User: An exposed isoleucine sits amid a helical patch on my target, the head completion/stabilization protein of Enterobacteriaceae. How does my 72-residue minibinder meet it?

Target: MNHPSMPFSGRGIEYQNVPVKNGISFWPDLNLAEFQKQRALPPNMDNSVMVIALLASVKEINDALGDVVRTHSAKGYATAKDVPGASAGDENELTAQYKKAVYARAKADLMGEFQTIGRRDTIPGQEGSDTRESLLAEASLVLRNMQGYGRVGIYKI

Starting binder: SSRSRNREIILELIAQNPEVHKLVIEAFEKGFSPSEIAEIIREALEEIEAEGFTSPEDIEDIFRRVLERYIS

Here is the predicted structure of the unmutated complex.
């Protein structure tokens, strides 16, 4: 009944390196630990809740980027990693922008989970912290940049 | 313990299983919060454990059944 492969050491503080499947092969999979570190999520939030927010965000961001995928695929790029651009480690410009948009949008949905006691109001030094509106705006700006700069001033909402 | 193992199984299913993804998206589009969806999934997996089902198809059927209880 007991399994010898117990899943953790170090009592509940470690980030879990959980890959989250995308569903669109052009875009990279997401990663729970990466999300938590990049967005400074509360350490006591349930991992399943965070992954669910990632899934919802992936769906919404992928729907918004359909034309971007079509354009790059027409140029012969099978994945975002294949698209030319600046790179660092395992990310290039496009994959980094994609993950930034996904993680910002996912955290925006999680802000409601934190809002009951107004944590933002309780910790004044956190006023530069993310808000739902700032996260949505960040995701929108990144999406516009991925679409080849929103200089035209027409961005579909 | 089996509860710790169940929590890791739940996390892996949510992260990797496309049928669970579909159910999560359906619930999110119906207005459920991430916390509410996590609770629906946890409840469904308790039913799976009690009944002994282990296949992906059984998991989907049970999740959909539990989700329908919250929609009405």
């Amino acid at each position: 009944m007991n399994h010898p492969s117990m899943p953790f050491s170090g009592r509940g503080i470690e980030y879990q390196n959980v890959p989250v499947k995308n569903g669109i092969s052009f875009w990279p999979d997401l990663n729970l630990a990466e999300f938590q570190k990049q967005r400074a999520l509360p350490p006591n939030m349930d991992n399943s809740v965070m992954v669910i927010a990632l899934l919802a965000s992936v769906k919404e961001i992928n729907d918004a980027l359909g034309d971007v995928v079509r354009t790059h695929s027409a140029k012969g790029y099978a994945t975002a990693k294949d698209v030319p651009g600046a790179s660092a480690g395992d990310e290039n410009e496009l994959t980094a922008q994609y993950k930034k948009a996904v993680y910002a949008r996912a955290k925006a949905d999680l802000m409601g989970e934190f809002q009951t006691i107004g944590r933002r109001d309780t910790i004044p030094g956190q006023e530069g912290s993310d808000t739902r509106e700032s996260l949505l705006a960040e995701a929108s700006l990144v999406l516009r940049n991925m679409q080849g700069y929103g200089r035209v001033g027409i961005y579909k909402i | 313990s089996s509860r710790s193992r169940n929590r890791e199984i739940i996390l892996e299913l949510i992260a990797q299983n496309p049928e669970v993804h579909k159910l999560v998206i359906e619930a999110f589009e119906k207005g459920f919060s991430p916390s509410e969806i996590a609770e629906i999934i946890r409840e469904a997996l308790e039913e799976i454990e009690a009944e002994g089902f282990t296949s992906p198809e059984d998991i989907e059927d049970i999740f959909r059944r539990v989700l329908e209880r919250y929609i009405s």

Expert: That is target Ile52, covered by binder Ile14, Val24 and Ile37, from helices 1, 2 and 3 respectively. All structures and binding effects described here are computed, not measured in a laboratory.

User: What does Leu11His do?

Expert: The modelled interface deteriorates sharply. Leu11, on binder helix 1, rests against target Val18, Asn47 and Val51, whereas the mutant cannot be placed reliably. Histidine is probably too polar for this patch.

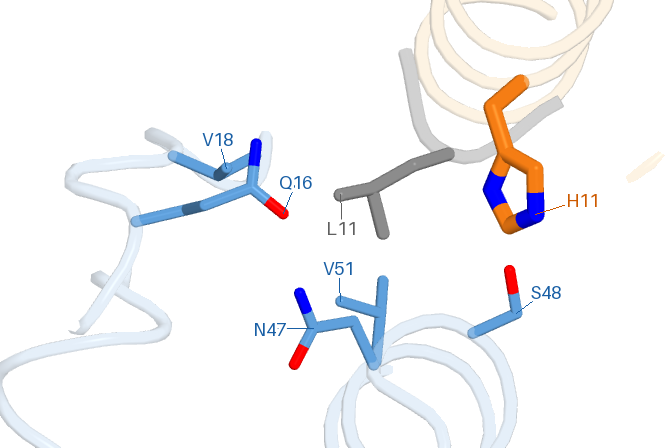
Leu11His overlaid on the earlier pose near target Val18, Asn47 and Val51, with the old side chain gray, the new orange and target residues blue. Dashes in these pictures mark polar contacts in a single prediction; only those that persist from model to model count as bonds in the text.

User: And Arg5Tyr + Glu8Asn + His21Lys?

Expert: The calculation strongly disfavors it, finding no dependable binding position. Binder Arg5 and Glu8 make little or no contact, but His21 on helix 2 lies against target Lys21 and Leu55. Another lysine could bring charge repulsion, though that swap is not isolated.

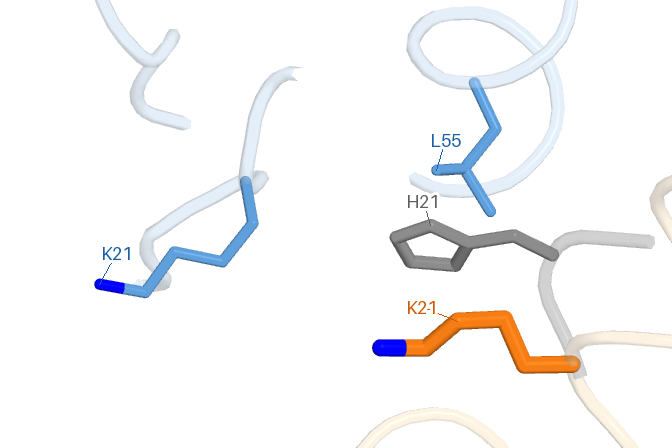
His21Lys beside target Lys21 and Leu55.

User: What about Ile25Gln + Phe28Asn + Pro34Asp?

Expert: It is predicted to be very damaging. The original residues cover target Lys59, Ala56 and Leu110, respectively. Making all three polar plausibly strips away hydrophobic packing, and the docking becomes uncertain.

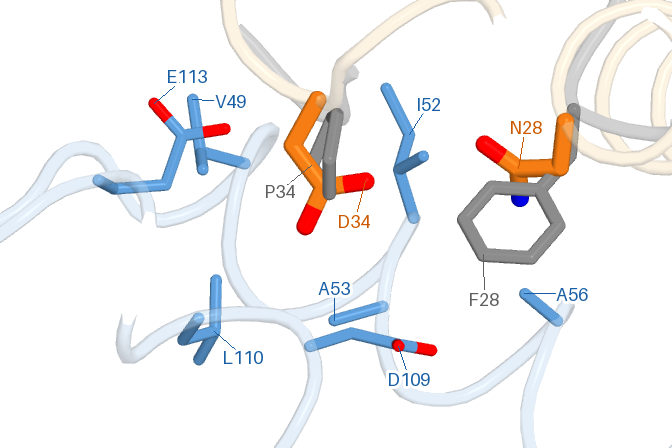
Pro34Asp and Phe28Asn on the earlier pose, near target Ala56, Asp109 and Leu110.

User: How does Leu11Ser + Ala15Asp + Ser33Arg fare?

Expert: This mutant is expected to be a much weaker binder. Serine loses the leucine's packing. Binder Ala15 touches target Val20 and shares a backbone hydrogen bond with target Lys21, which aspartate only grazes. Arg33, in a binder loop, gains a hydrogen bond to target Thr116, apparently too little to offset loosening helix 1.

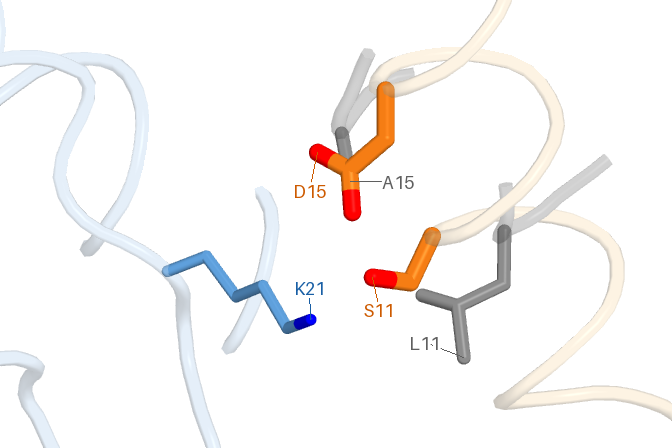
Leu11Ser and Ala15Asp near target Lys21, with the old binder overlaid on the new pose.

User: Arg5His + His21Gln + Ser35Ala?

Expert: It is computed to be highly unfavorable, with no trustworthy placement. Binder Ser35, on helix 3, hydrogen-bonds to target Glu113, and alanine lacks its hydroxyl. Losing the histidine ring against target Leu55 may also matter.

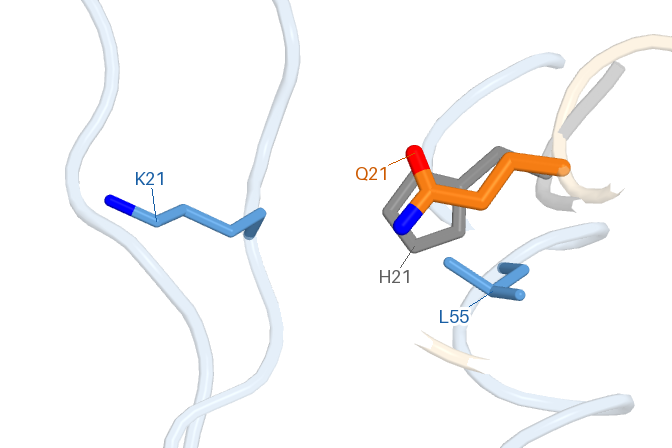
His21Gln on the earlier pose, beside target Lys21 and Leu55.

User: What happens with Ala15Phe alone?

Expert: The modelled interface deteriorates badly, and no clear arrangement emerges. Binder Ala15 sits backbone to backbone with the target loop at Lys21, probably leaving no room for a ring.

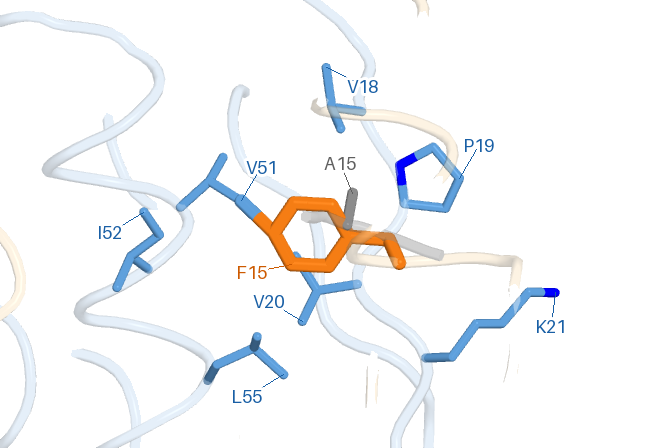
Ala15Phe among target Val18, Val20, Lys21 and Val51.

User: And Glu26Gln + Ser35Ala + Arg64Lys?

Expert: This is heavily disfavored by the calculation, which cannot settle the binder's position. Of the replaced residues, only Ser35 steadily contacts the target, so its hydroxyl bond to target Glu113 is the likeliest loss, though unproven.

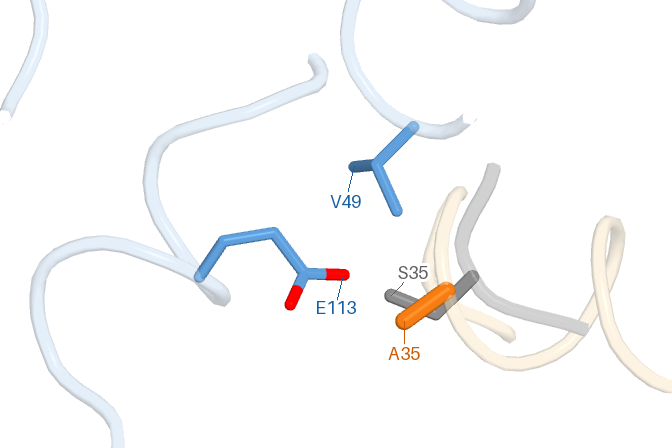
Ser35Ala near target Val49 and Glu113.

User: What does Ile14Leu do?

Expert: The modelled interface improves, making this the running best. On helix 1, leucine keeps contact with target Ser48 and Ile52 but releases Val51, while binder Phe28 gains target Leu55. Moving the side-chain branch outward may let the helices seat better, and leucine also suits helices.

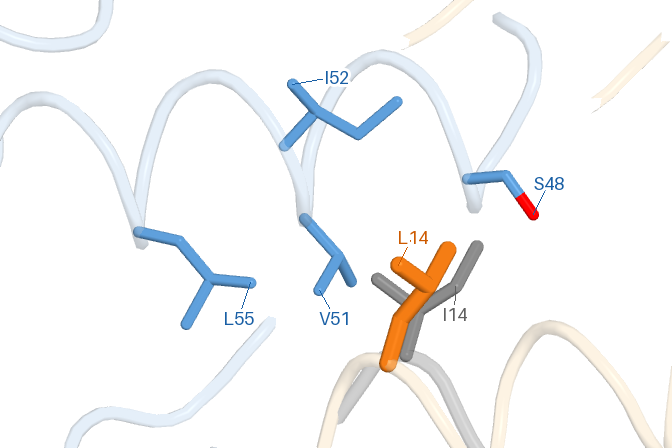
Ile14Leu with target Ser48, Val51, Ile52 and Leu55.

User: On that background, Ile25Thr?

Expert: A far weaker binder is expected, with no reliable docking. Ile25, on binder helix 2, leans on target Lys59. Smaller, polar threonine probably covers the lysine's hydrocarbon stem poorly.

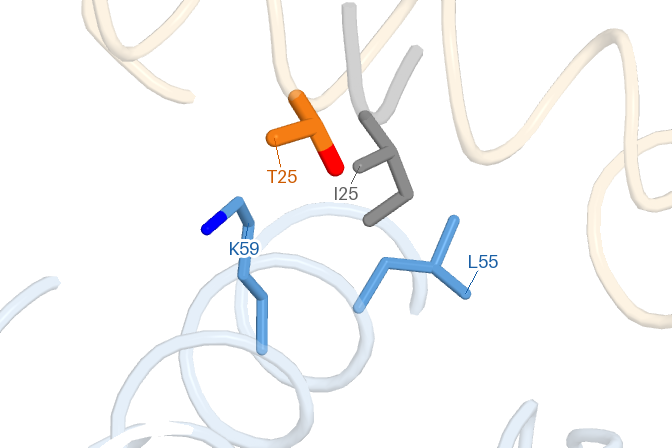
Ile25Thr beside target Leu55 and Lys59.

User: How about Glu29Asp + Ser35Ala + Asp61Ser?

Expert: It is predicted to be severely damaging, and the binder shifts. Its residue 29 leaves target Lys59, while residue 35 loses its hydrogen bond to target Glu113 and its packing against Phe114. Binder position 61 makes no lasting contact either way. Ser35Ala is again suspect, but again has company.

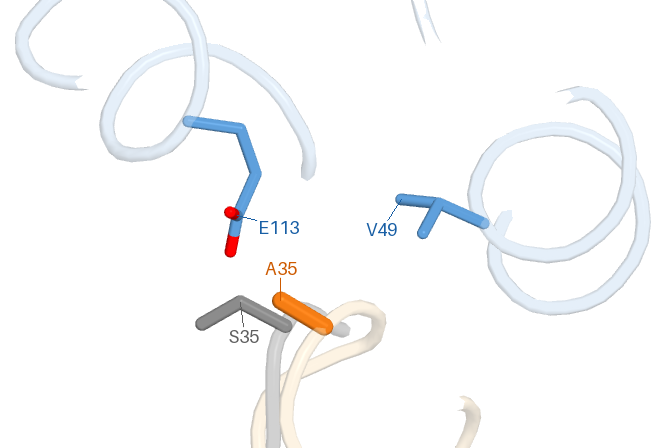
Ser35Ala near target Val49 and Glu113, with the old binder superimposed on the new pose.

User: Leu14His + His21Gln + Ile37Met?

Expert: The combination is computed to be very unfavorable, leaving the complex ill-defined. Binder Leu14 and Ile37 both touch target Ile52. A polar histidine there seems costly, although the other swaps may contribute.

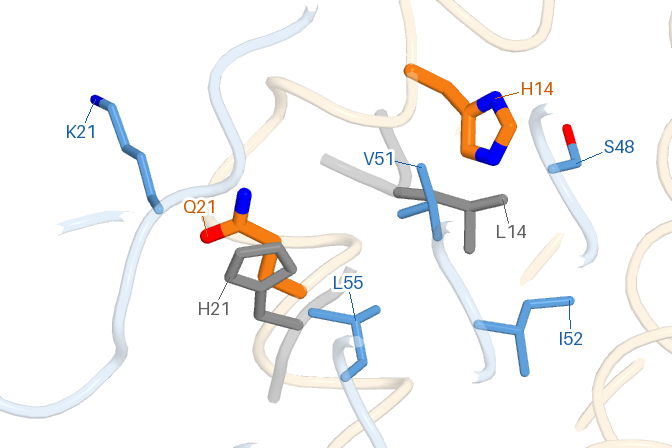
Leu14His and His21Gln on the earlier pose, near target Lys21, Ser48, Ile52 and Leu55.

User: What of Ile25Met + Glu29Asp + Ile41Val?

Expert: It is favored by the calculation, and all three swaps join Ile14Leu in the running best. Methionine reaches target Leu55 as well as Lys59. Binder Asp29 now forms a salt bridge with that lysine, where glutamate only packed, despite the like charge of target Asp63 nearby. Binder Val41 draws back from target Ile52, and binder His21 trades its packing for a hydrogen bond to the target Asn22 backbone. No single swap can claim the gain.

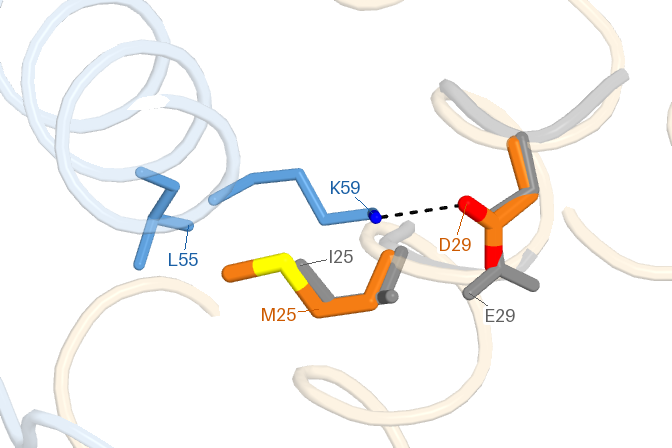
Ile25Met and Glu29Asp beside target Leu55 and Lys59.

User: And Leu14Phe?

Expert: The modelled interface deteriorates greatly, with no convincing placement. The space against target Ser48 and Ile52 accommodates leucine or isoleucine, but is probably too tight for a phenyl ring.

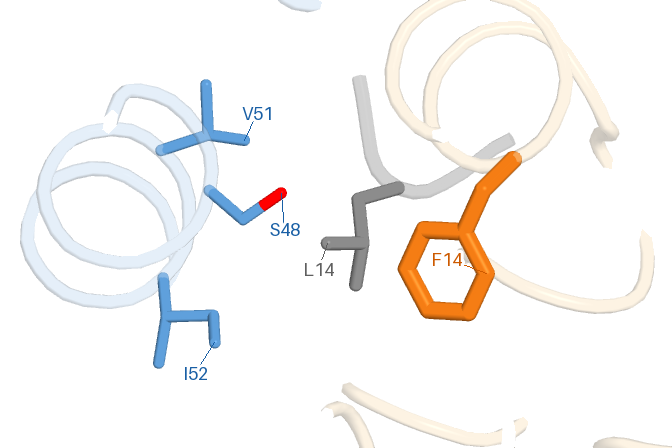
Leu14Phe on the earlier pose, against target Ser48, Val51 and Ile52.

User: How does Glu8Asp + Ser33Lys + Val41Ala compare?

Expert: It is predicted to be tolerated, without gain, so the running best stands. Shortening binder residue 8 loses a hydrogen bond to target Gln16, and alanine no longer reaches target Ile52. Perhaps in compensation, binder Lys33 lies against target Glu113 and binder Ser35 adds a backbone hydrogen bond to it.

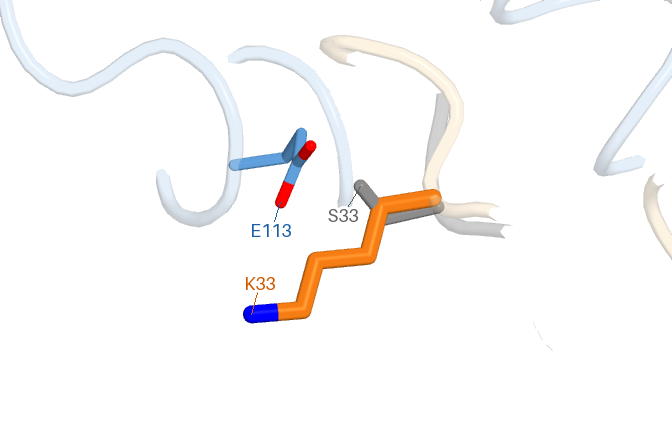
Ser33Lys next to target Glu113.

User: Ile62Gln?

Expert: The swap is computed to be about neutral and is not kept. Neither side chain at this helix 4 position engages the target, although binder Pro34 picks up contact with target Ala56.

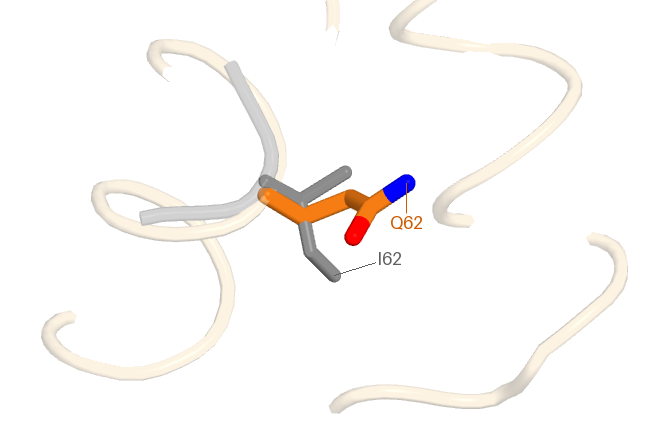
Ile62Gln, with no target residue near enough to draw.

User: What about Glu8Ser + Phe28Trp + Ala38Ile?

Expert: The calculation strongly disfavors it. Binder Phe28 spans target Leu55, Ala56 and Lys59; tryptophan instead meets Ile52 and Ala56, and binder Asp29 loses its salt bridge. Serine drops the bond to target Gln16, while isoleucine presses on target Ser48 and Ile52, where alanine made only glancing contacts. The added bulk may pry helix 2 out of position.

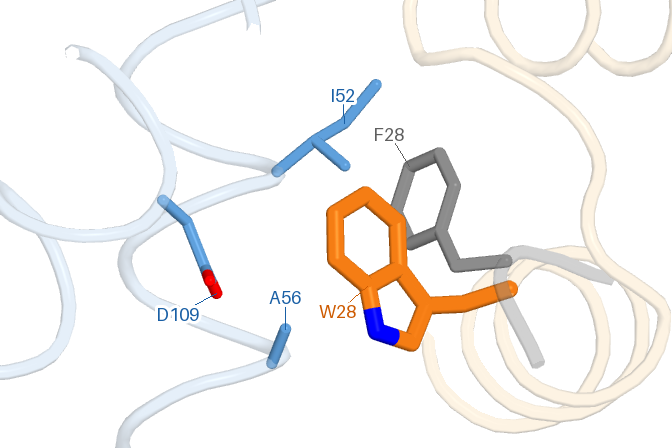
Phe28Trp near target Ile52, Ala56 and Asp109, with the old binder overlaid on the new pose.

User: And Leu11Met + Gln16Leu + Pro34Leu?

Expert: Predicted binding is essentially unchanged, so these swaps are not carried forward. Methionine keeps target Asn47 and Val51 and adds Val18, while binder Leu16 adds target Pro19. Binder Leu34 keeps target Glu113, exchanging Phe114 for Ala53 and Asp109. Binder Glu8 loses its hydrogen bond, possibly cancelling the extra packing.

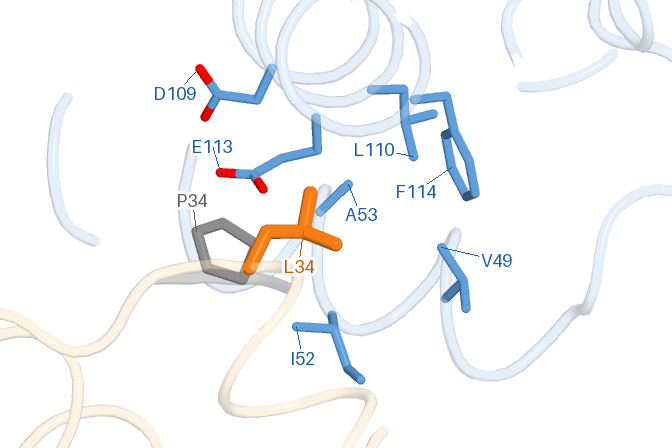
Pro34Leu among target Ala53, Asp109, Glu113 and Phe114.

User: Which design comes out best overall?

Expert: Ile14Leu + Ile25Met + Glu29Asp + Ile41Val, which has a confidently modelled interface and is expected to bind much more strongly than the start.

Its sequence: SSRSRNREIILELLAQNPEVHKLVMEAFDKGFSPSEIAEIVREALEEIEAEGFTSPEDIEDIFRRVLERYIS

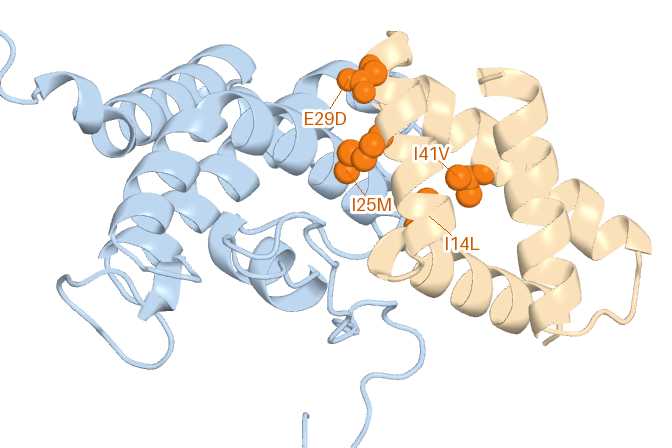
The final complex, with the target pale blue, the binder pale orange and side chains changed from the start as orange spheres.

User: So what does this target want from a binder?

Expert: The predictions favor closely fitted hydrophobic cover over target Val51, Ile52, Leu55 and Ala56. On the binder, that means leucine or methionine at 11, leucine at 14 and a small alanine at 15, with Phe28 and Ile37 retained. Target Lys59 appears best served by a long nonpolar side chain at binder 25 together with aspartate at 29. At the edges, the favored design keeps hydrogen bonds from binder His21 to target Asn22 and from binder Ser35 to target Glu113, though neither position is changed alone.

The clearest things to avoid in the binder are histidine at 11, threonine at 25 and phenylalanine at 14 or 15, suggesting that the hydrophobic contacts resist both polarity and excess bulk. Binder positions 8, 16, 33, 34, 41 and 62 each accept some change at little predicted cost.